Fitting a nanobody to the strands and loops of a lipid A deacylase

A binder at this site on the lipid A deacylase from Comamonas faces two kinds of chemistry side by side. Strands present small and hydrophobic residues, while acidic side chains lie among them and in the neighbouring loops. Covering the first kind excludes water, which is costly for the second unless polar partners take its place.

The target sequence: MTHIRHWLALACLAGCAPLLAQTTSSYQTPTMYLQAGAGEDSSQALVLGVTLPWKSWSWPLGGGLVRGHWDLYAGAWSGRDLAQDRFHTAVIGAGPSLRWRGQQGASPWFLEAGTGLMVSHKHFYASDERMATRWNFASHIGLGMNWGPRQEHELSLRLQHASNASAKKPNPGVNFLLLRYAHAF

The starting nanobody, 124 residues long: QVQLQESGGGLEQAGDSLRLSCAASGLFTFLYNSGWFRQAPGKEREFVAYIKPFSGRTYYTNSVKGRFTISRDNAKNTVYLQMNSLKPEDTAVYYCARGFFSNPLKTAENVDYWGQGTQVTVSS

Predicted starting complex, target first:
Amino acid sequence: MTHIRHWLALACLAGCAPLLAQTTSSYQTPTMYLQAGAGEDSSQALVLGVTLPWKSWSWPLGGGLVRGHWDLYAGAWSGRDLAQDRFHTAVIGAGPSLRWRGQQGASPWFLEAGTGLMVSHKHFYASDERMATRWNFASHIGLGMNWGPRQEHELSLRLQHASNASAKKPNPGVNFLLLRYAHAF
Amino acid sequence: QVQLQESGGGLEQAGDSLRLSCAASGLFTFLYNSGWFRQAPGKEREFVAYIKPFSGRTYYTNSVKGRFTISRDNAKNTVYLQMNSLKPEDTAVYYCARGFFSNPLKTAENVDYWGQGTQVTVSS
């Protein structure tokens, strides 16, 4: 009788795991985002994107949890060419990101690092040089937070570097400081 | 908030060398272009040199190219201006400057933080 009640209580706690998992799983929903910011040499960026979480992967680290997502985006970069005239290029990109949250993944605060491939229809310019390729790796680190009754709002500050990793020169690279607002679905 | 401490100014003879230093403290100092401006008596403050925070690429005004070298030490959060082959025309108050990395640090309008200035005097 006592053991049966303990097993029913454990089953009830296991059955209540969806409620506890709801807190951590609220960060496991797709988002749509707007991202904008400034880069070197009066460069500017504005992109719209989506994040698609990895549902089966996680990694415990330092009292928190690392999870992953795919990041997909399209938008525009603006900069100055060698004549110092402003120009614009469309950009698209995709890649994986890893996000760490304290409190075993429950914290509204997160750190993120990610990478990926981006393509522009024009060559971009940085450091008084034409970047040799219209494809570049785009890698970032970021810090952000969620809020709202379902943690559906996200704001993050992001530092991004884009370069072709010396696959073709010139490869000066370009750095952006970006602000992202994301909303979960 | 960034705070800047300059050092190294003084009186030199033409043809001599001098090194200015600018130590920075504060949050997010790695997000700033670092540079030097100078102001001669009766003249406007003018761009001398700057260095980008990430790539380390350097830029100089034409009158100092080949004579002055800007460099940085990230561990000490310090930027240097090595001034070789000094000329009397280099006489000015030299100001350390920081400006947010997105804006080229070639005009005073792009400077967010100034140092107090250090006098460099070059006699013939």

Residues are numbered sequentially along each chain, without an antibody numbering scheme. All structures and binding outcomes here were computed, and none was measured.

At the start, the nanobody's CDR2 loop reached the target through K52, F54 and R57, and its CDR3 loop through F101, S102 and P104. Each variant was built from, and compared with, the best design up to that point, called the incumbent.

1. F101→Y added a hydroxyl to a CDR3 ring that rested against target residues G39, E40, F176 and L177. Predicted affinity decreased sharply, and the starting design stayed. The tyrosine hydrogen-bonded to the target backbone at A38 and L177, but contact with F176 disappeared, as did the salt bridge from binder K52 to target E40. In this setting, the new bonds apparently did not repay those losses.

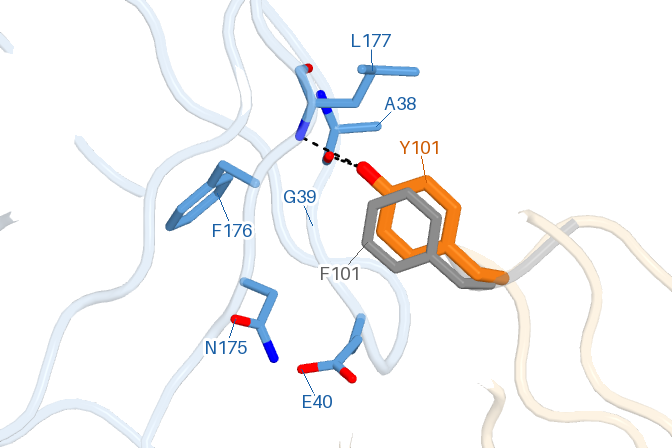
F101→Y near target A38, G39, E40 and N175 to L177, with the old side chain in gray, the new one in orange and target residues in blue. Dashes in these pictures mark polar contacts in a single prediction; some don't hold up in repeat predictions, and the text doesn't count them.

2. F101→Y/S102→T paired the same tyrosine with a change to its neighbour, a serine that shared a backbone hydrogen bond with target S42. The pair was predicted to improve binding and became the incumbent. T102 kept that bond and settled against target A38 and G39, while Y101 bonded to the backbone of N175 and L177. Binder Y59 gained a hydrogen bond to target D128, though the K52 bridge to E40 was again lost. Only threonine's methyl group separated this variant from the first, suggesting that it filled space over the small strand residues.

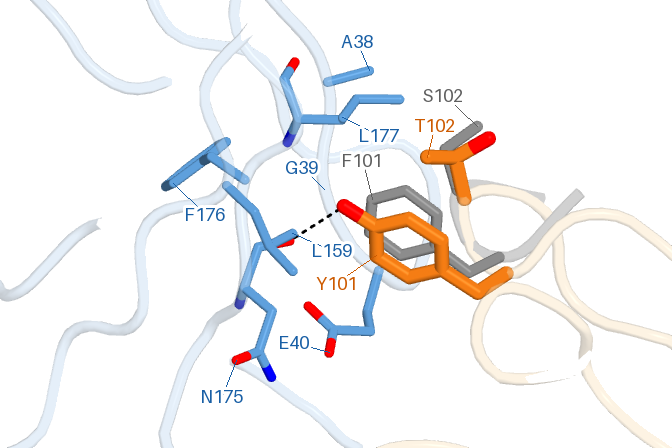
F101→Y/S102→T, with target A38 to E40, L159 and N175 to L177.

3. P104→R replaced a CDR3 proline that leaned on target D41. Predicted affinity increased, and the mutation was carried forward. Arginine kept that contact, formed salt bridges with target D41 and D128, and hydrogen-bonded to Q84. Binder T102 also gained a backbone bond to D41. A long, positive side chain probably suited this spot because it could serve acids on two separate loops.

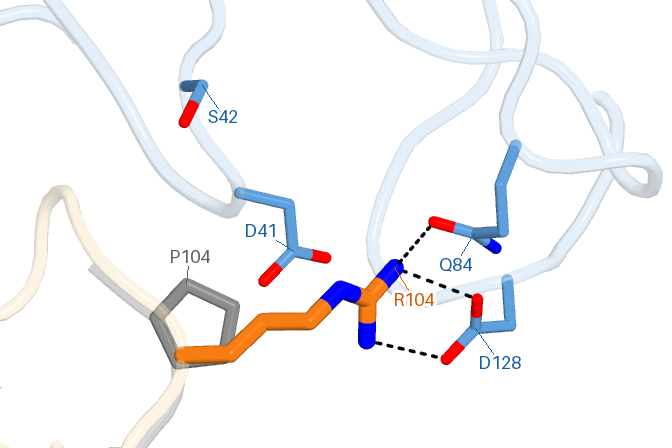
P104→R, with target D41, S42, Q84 and D128.

4. F54→Y put a hydroxyl on the CDR2 ring that lay against target L159 and N175. The model predicted a large loss of affinity, so phenylalanine stayed. Y54 no longer reached L159 and only grazed N175. The hydroxyl found no hydrogen-bond partner and may have pushed the ring off the surface.

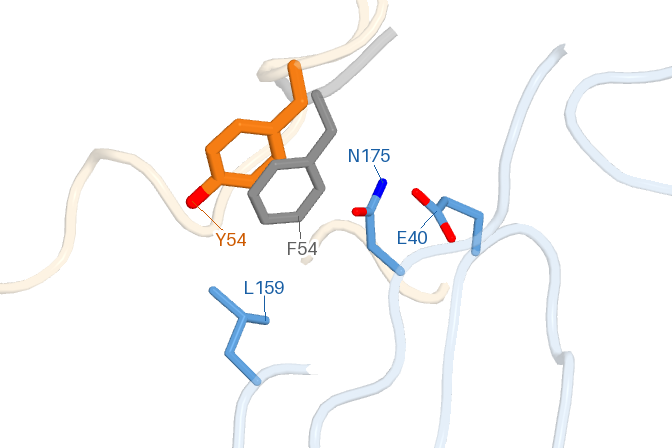
F54→Y, with target E40, L159 and N175.

5. S55→N lengthened a CDR2 residue that had only brushed target S127. This was predicted to improve binding, giving a new incumbent. The amide hydrogen-bonded to S127 and the backbone of P172, plausibly tying two target loops together. Nearby, binder K52 moved against S127 and R57 against P172. Y59 traded its bond to D128 for one to the S127 backbone, a bond R57 gave up, and Y101 lost its nonpolar contact with L177.

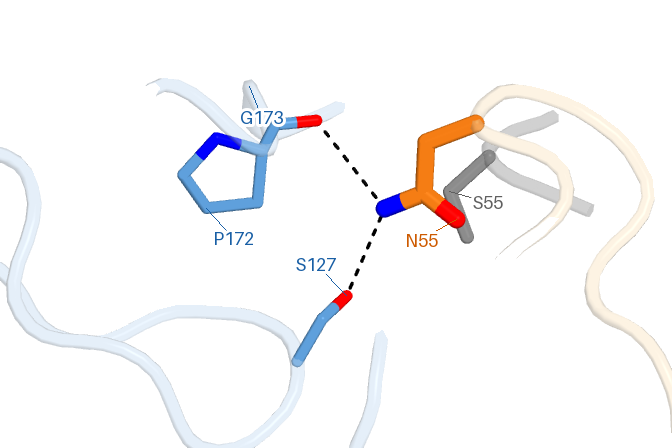
S55→N, with target S127, P172 and G173.

6. R57→K/T102→V changed an arginine that paired with target E129 and touched P172, along with the threonine over A38 and G39. Predicted affinity was essentially unchanged, and the incumbent stood. K57 kept the salt bridge but engaged S127 instead of P172, and binder Y59 regained D128. V102 reproduced the threonine's contacts, including the backbone bonds to D41 and S42. This suggested that shape mattered more than a hydroxyl at 102, although the two mutations could have offset each other.

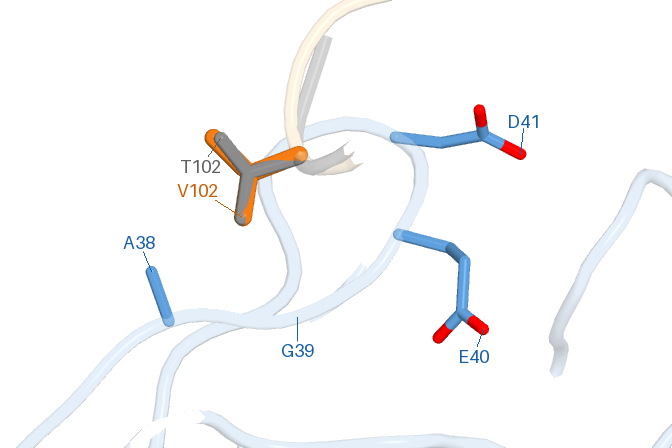
T102→V, with target A38, G39, E40 and D41.

7. T102→S removed the methyl group from the residue covering target A38 and G39. Predicted affinity fell steeply, and threonine was retained. Serine preserved both backbone bonds but lost the contact with A38 and G39. Binder F100 also left target L177, which Y101 now touched. As in the first two variants, the methyl appeared to help seat CDR3 on the strands.

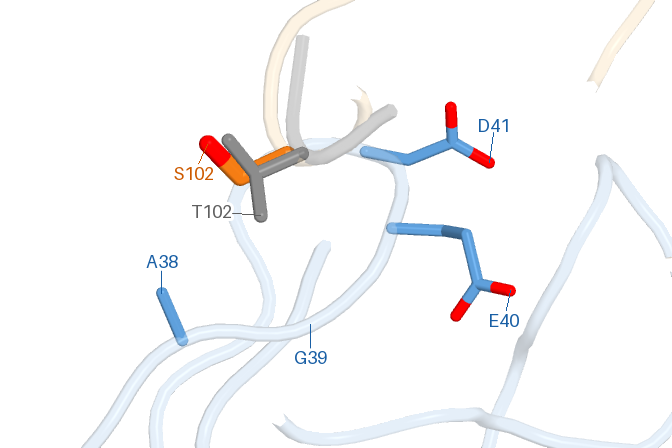
T102→S, with target A38, G39, E40 and D41.

8. F100→H swapped the CDR3 ring resting on target L177 for a smaller, more polar one. It was predicted to impair binding severely and was dropped. The variant could not be placed reliably on the target, so its contacts were unknown. Histidine is probably a poorer partner for a leucine side chain.

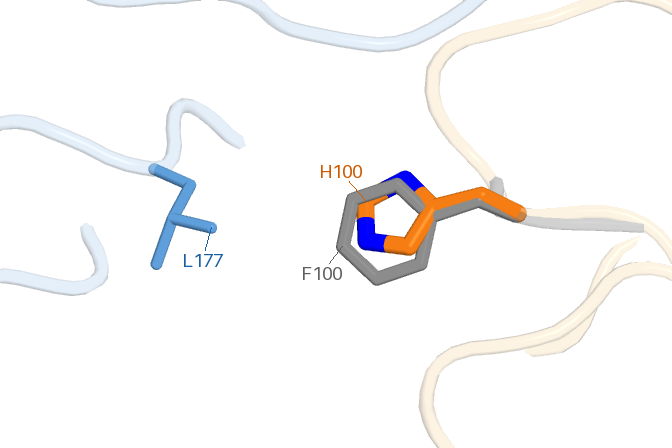
F100→H beside target L177, with the variant laid onto the earlier design's pose.

9. Y59→L/T102→S replaced a CDR2 tyrosine bonded to the target's S127 backbone and again trimmed the threonine over A38 and G39. A large decrease in predicted affinity left the incumbent in place. No dependable binding arrangement emerged. Leucine's side chain cannot hydrogen-bond, but T102→S had already been damaging alone, so the effect of Y59→L remained unresolved.

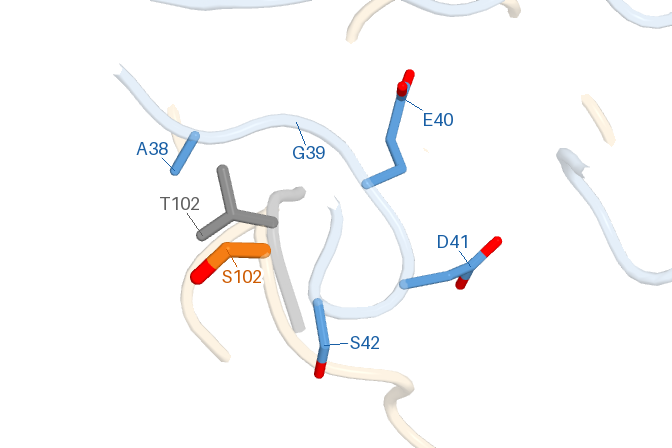
T102→S, with target A38 through S42.

10. K52→S shortened a CDR2 lysine that formed a salt bridge with target D41 and both touched and hydrogen-bonded to S127. Computed affinity dropped heavily, and the lysine stayed. Serine made no consistent contact. Binder N55 and R57 both lost P172, and R57 displaced Y59 as the partner of the S127 backbone. The long, charged side chain seemed to organize much of CDR2's network.

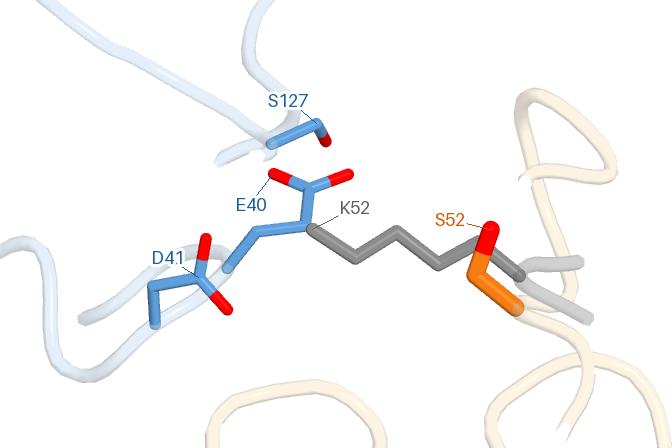
K52→S, with target E40, D41 and S127.

11. T102→L put a larger hydrophobic group where threonine met target A38 and G39. Binding was predicted to be much weaker, and the mutation was discarded. The model gave no trustworthy placement. Since valine had been tolerated, leucine's extra bulk or different branching was a likelier problem than its hydrophobicity.

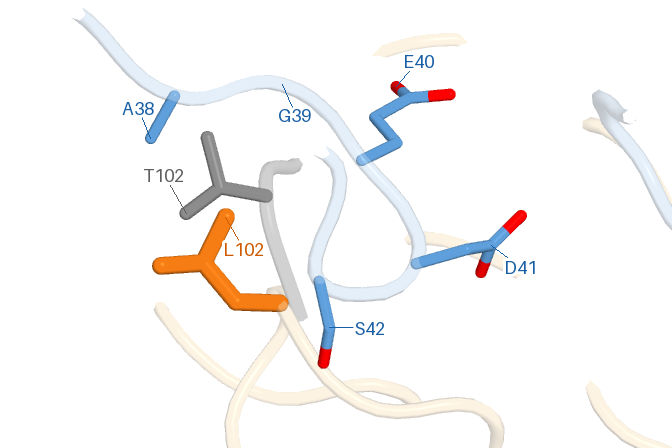
T102→L, with target A38 through S42.

12. Y101→Q removed the ring that covered target G39, E40 and N175 and bonded to the backbone at N175 and L177. Predicted affinity decreased greatly, so tyrosine remained. The complex was too uncertain to read contacts from. Glutamine can hydrogen-bond, but presumably could not replace a broad, flat surface lying over the strands.

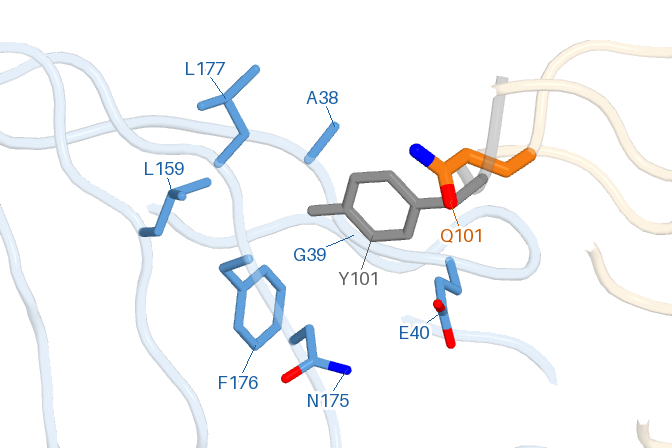
Y101→Q, with target A38 to E40, L159 and N175 to L177.

13. F100→L/T102→Q altered both the ring on target L177 and the threonine over A38 and G39. Together they were predicted to impair binding badly, and neither was kept. No reliable geometry was found. A lost aromatic ring, crowding at 102, or both could have been responsible.

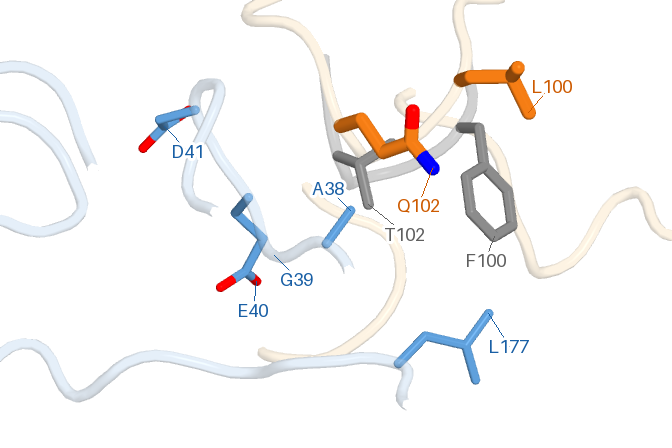
F100→L/T102→Q, with target A38 to D41 and L177.

14. K52→R exchanged one positive side chain for another at the position engaging target D41 and S127. Predicted affinity held about level, and the incumbent kept its lysine. Arginine preserved those contacts and added a salt bridge to D128, while binder R57 drew against target E129. The contacts did not explain why these additions brought no gain, but charge and reach appeared to be what position 52 required.

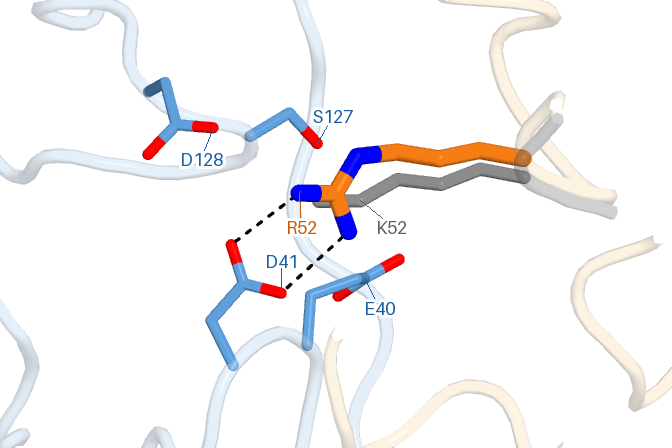
K52→R, with target E40, D41, S127 and D128.

15. Y101→H placed a smaller aromatic ring where tyrosine spanned target G39, E40 and N175. The outcome was a major decrease in predicted affinity, and the incumbent was unchanged. Its position on the target could not be established. Histidine may have been too short to cover the strand surface while also reaching the backbone at N175 and L177.

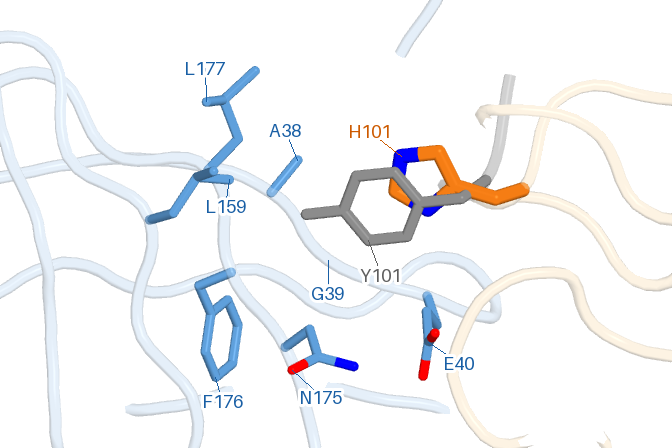
Y101→H, with target A38 to E40, L159 and N175 to L177.

The best design was variant 5, carrying S55→N/F101→Y/S102→T/P104→R. Its interface was modelled with confidence, and its predicted binding was far better than that of the start.

Its sequence: QVQLQESGGGLEQAGDSLRLSCAASGLFTFLYNSGWFRQAPGKEREFVAYIKPFNGRTYYTNSVKGRFTISRDNAKNTVYLQMNSLKPEDTAVYYCARGFYTNRLKTAENVDYWGQGTQVTVSS

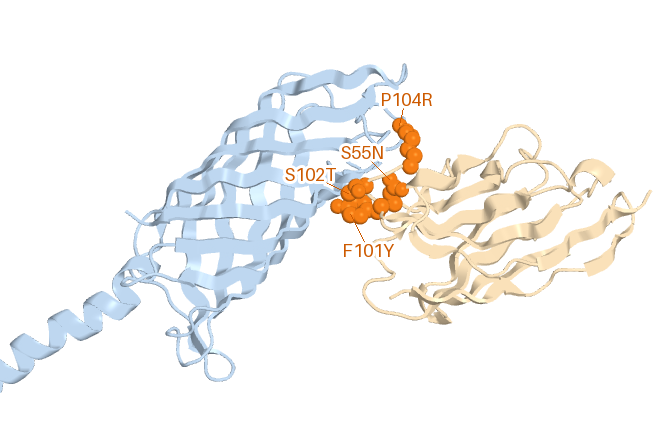
The final complex, with the target in pale blue, the binder in pale orange and the side chains that differ from the start as orange spheres.

Over the target's strands, the predictions favor large rings and a close fit: phenylalanine at binder positions 54 and 100, and tyrosine at 101 beside a small, β-branched residue at 102. Threonine served there, and probably valine would too. Tyrosine's advantage over phenylalanine at 101 was never shown in isolation.

Toward the loops, they favor long, positive side chains: lysine or arginine at 52 for target D41, and arginine at 104 for D41 and D128. Asparagine at 55 links S127 to P172. Position 57 paired with E129 as either arginine or lysine, though an uncharged residue was never tried. The changes to avoid are a hydroxyl on ring 54, smaller polar residues at 100 or 101, serine or leucine at 102 beside Y101, and a short, neutral residue at 52.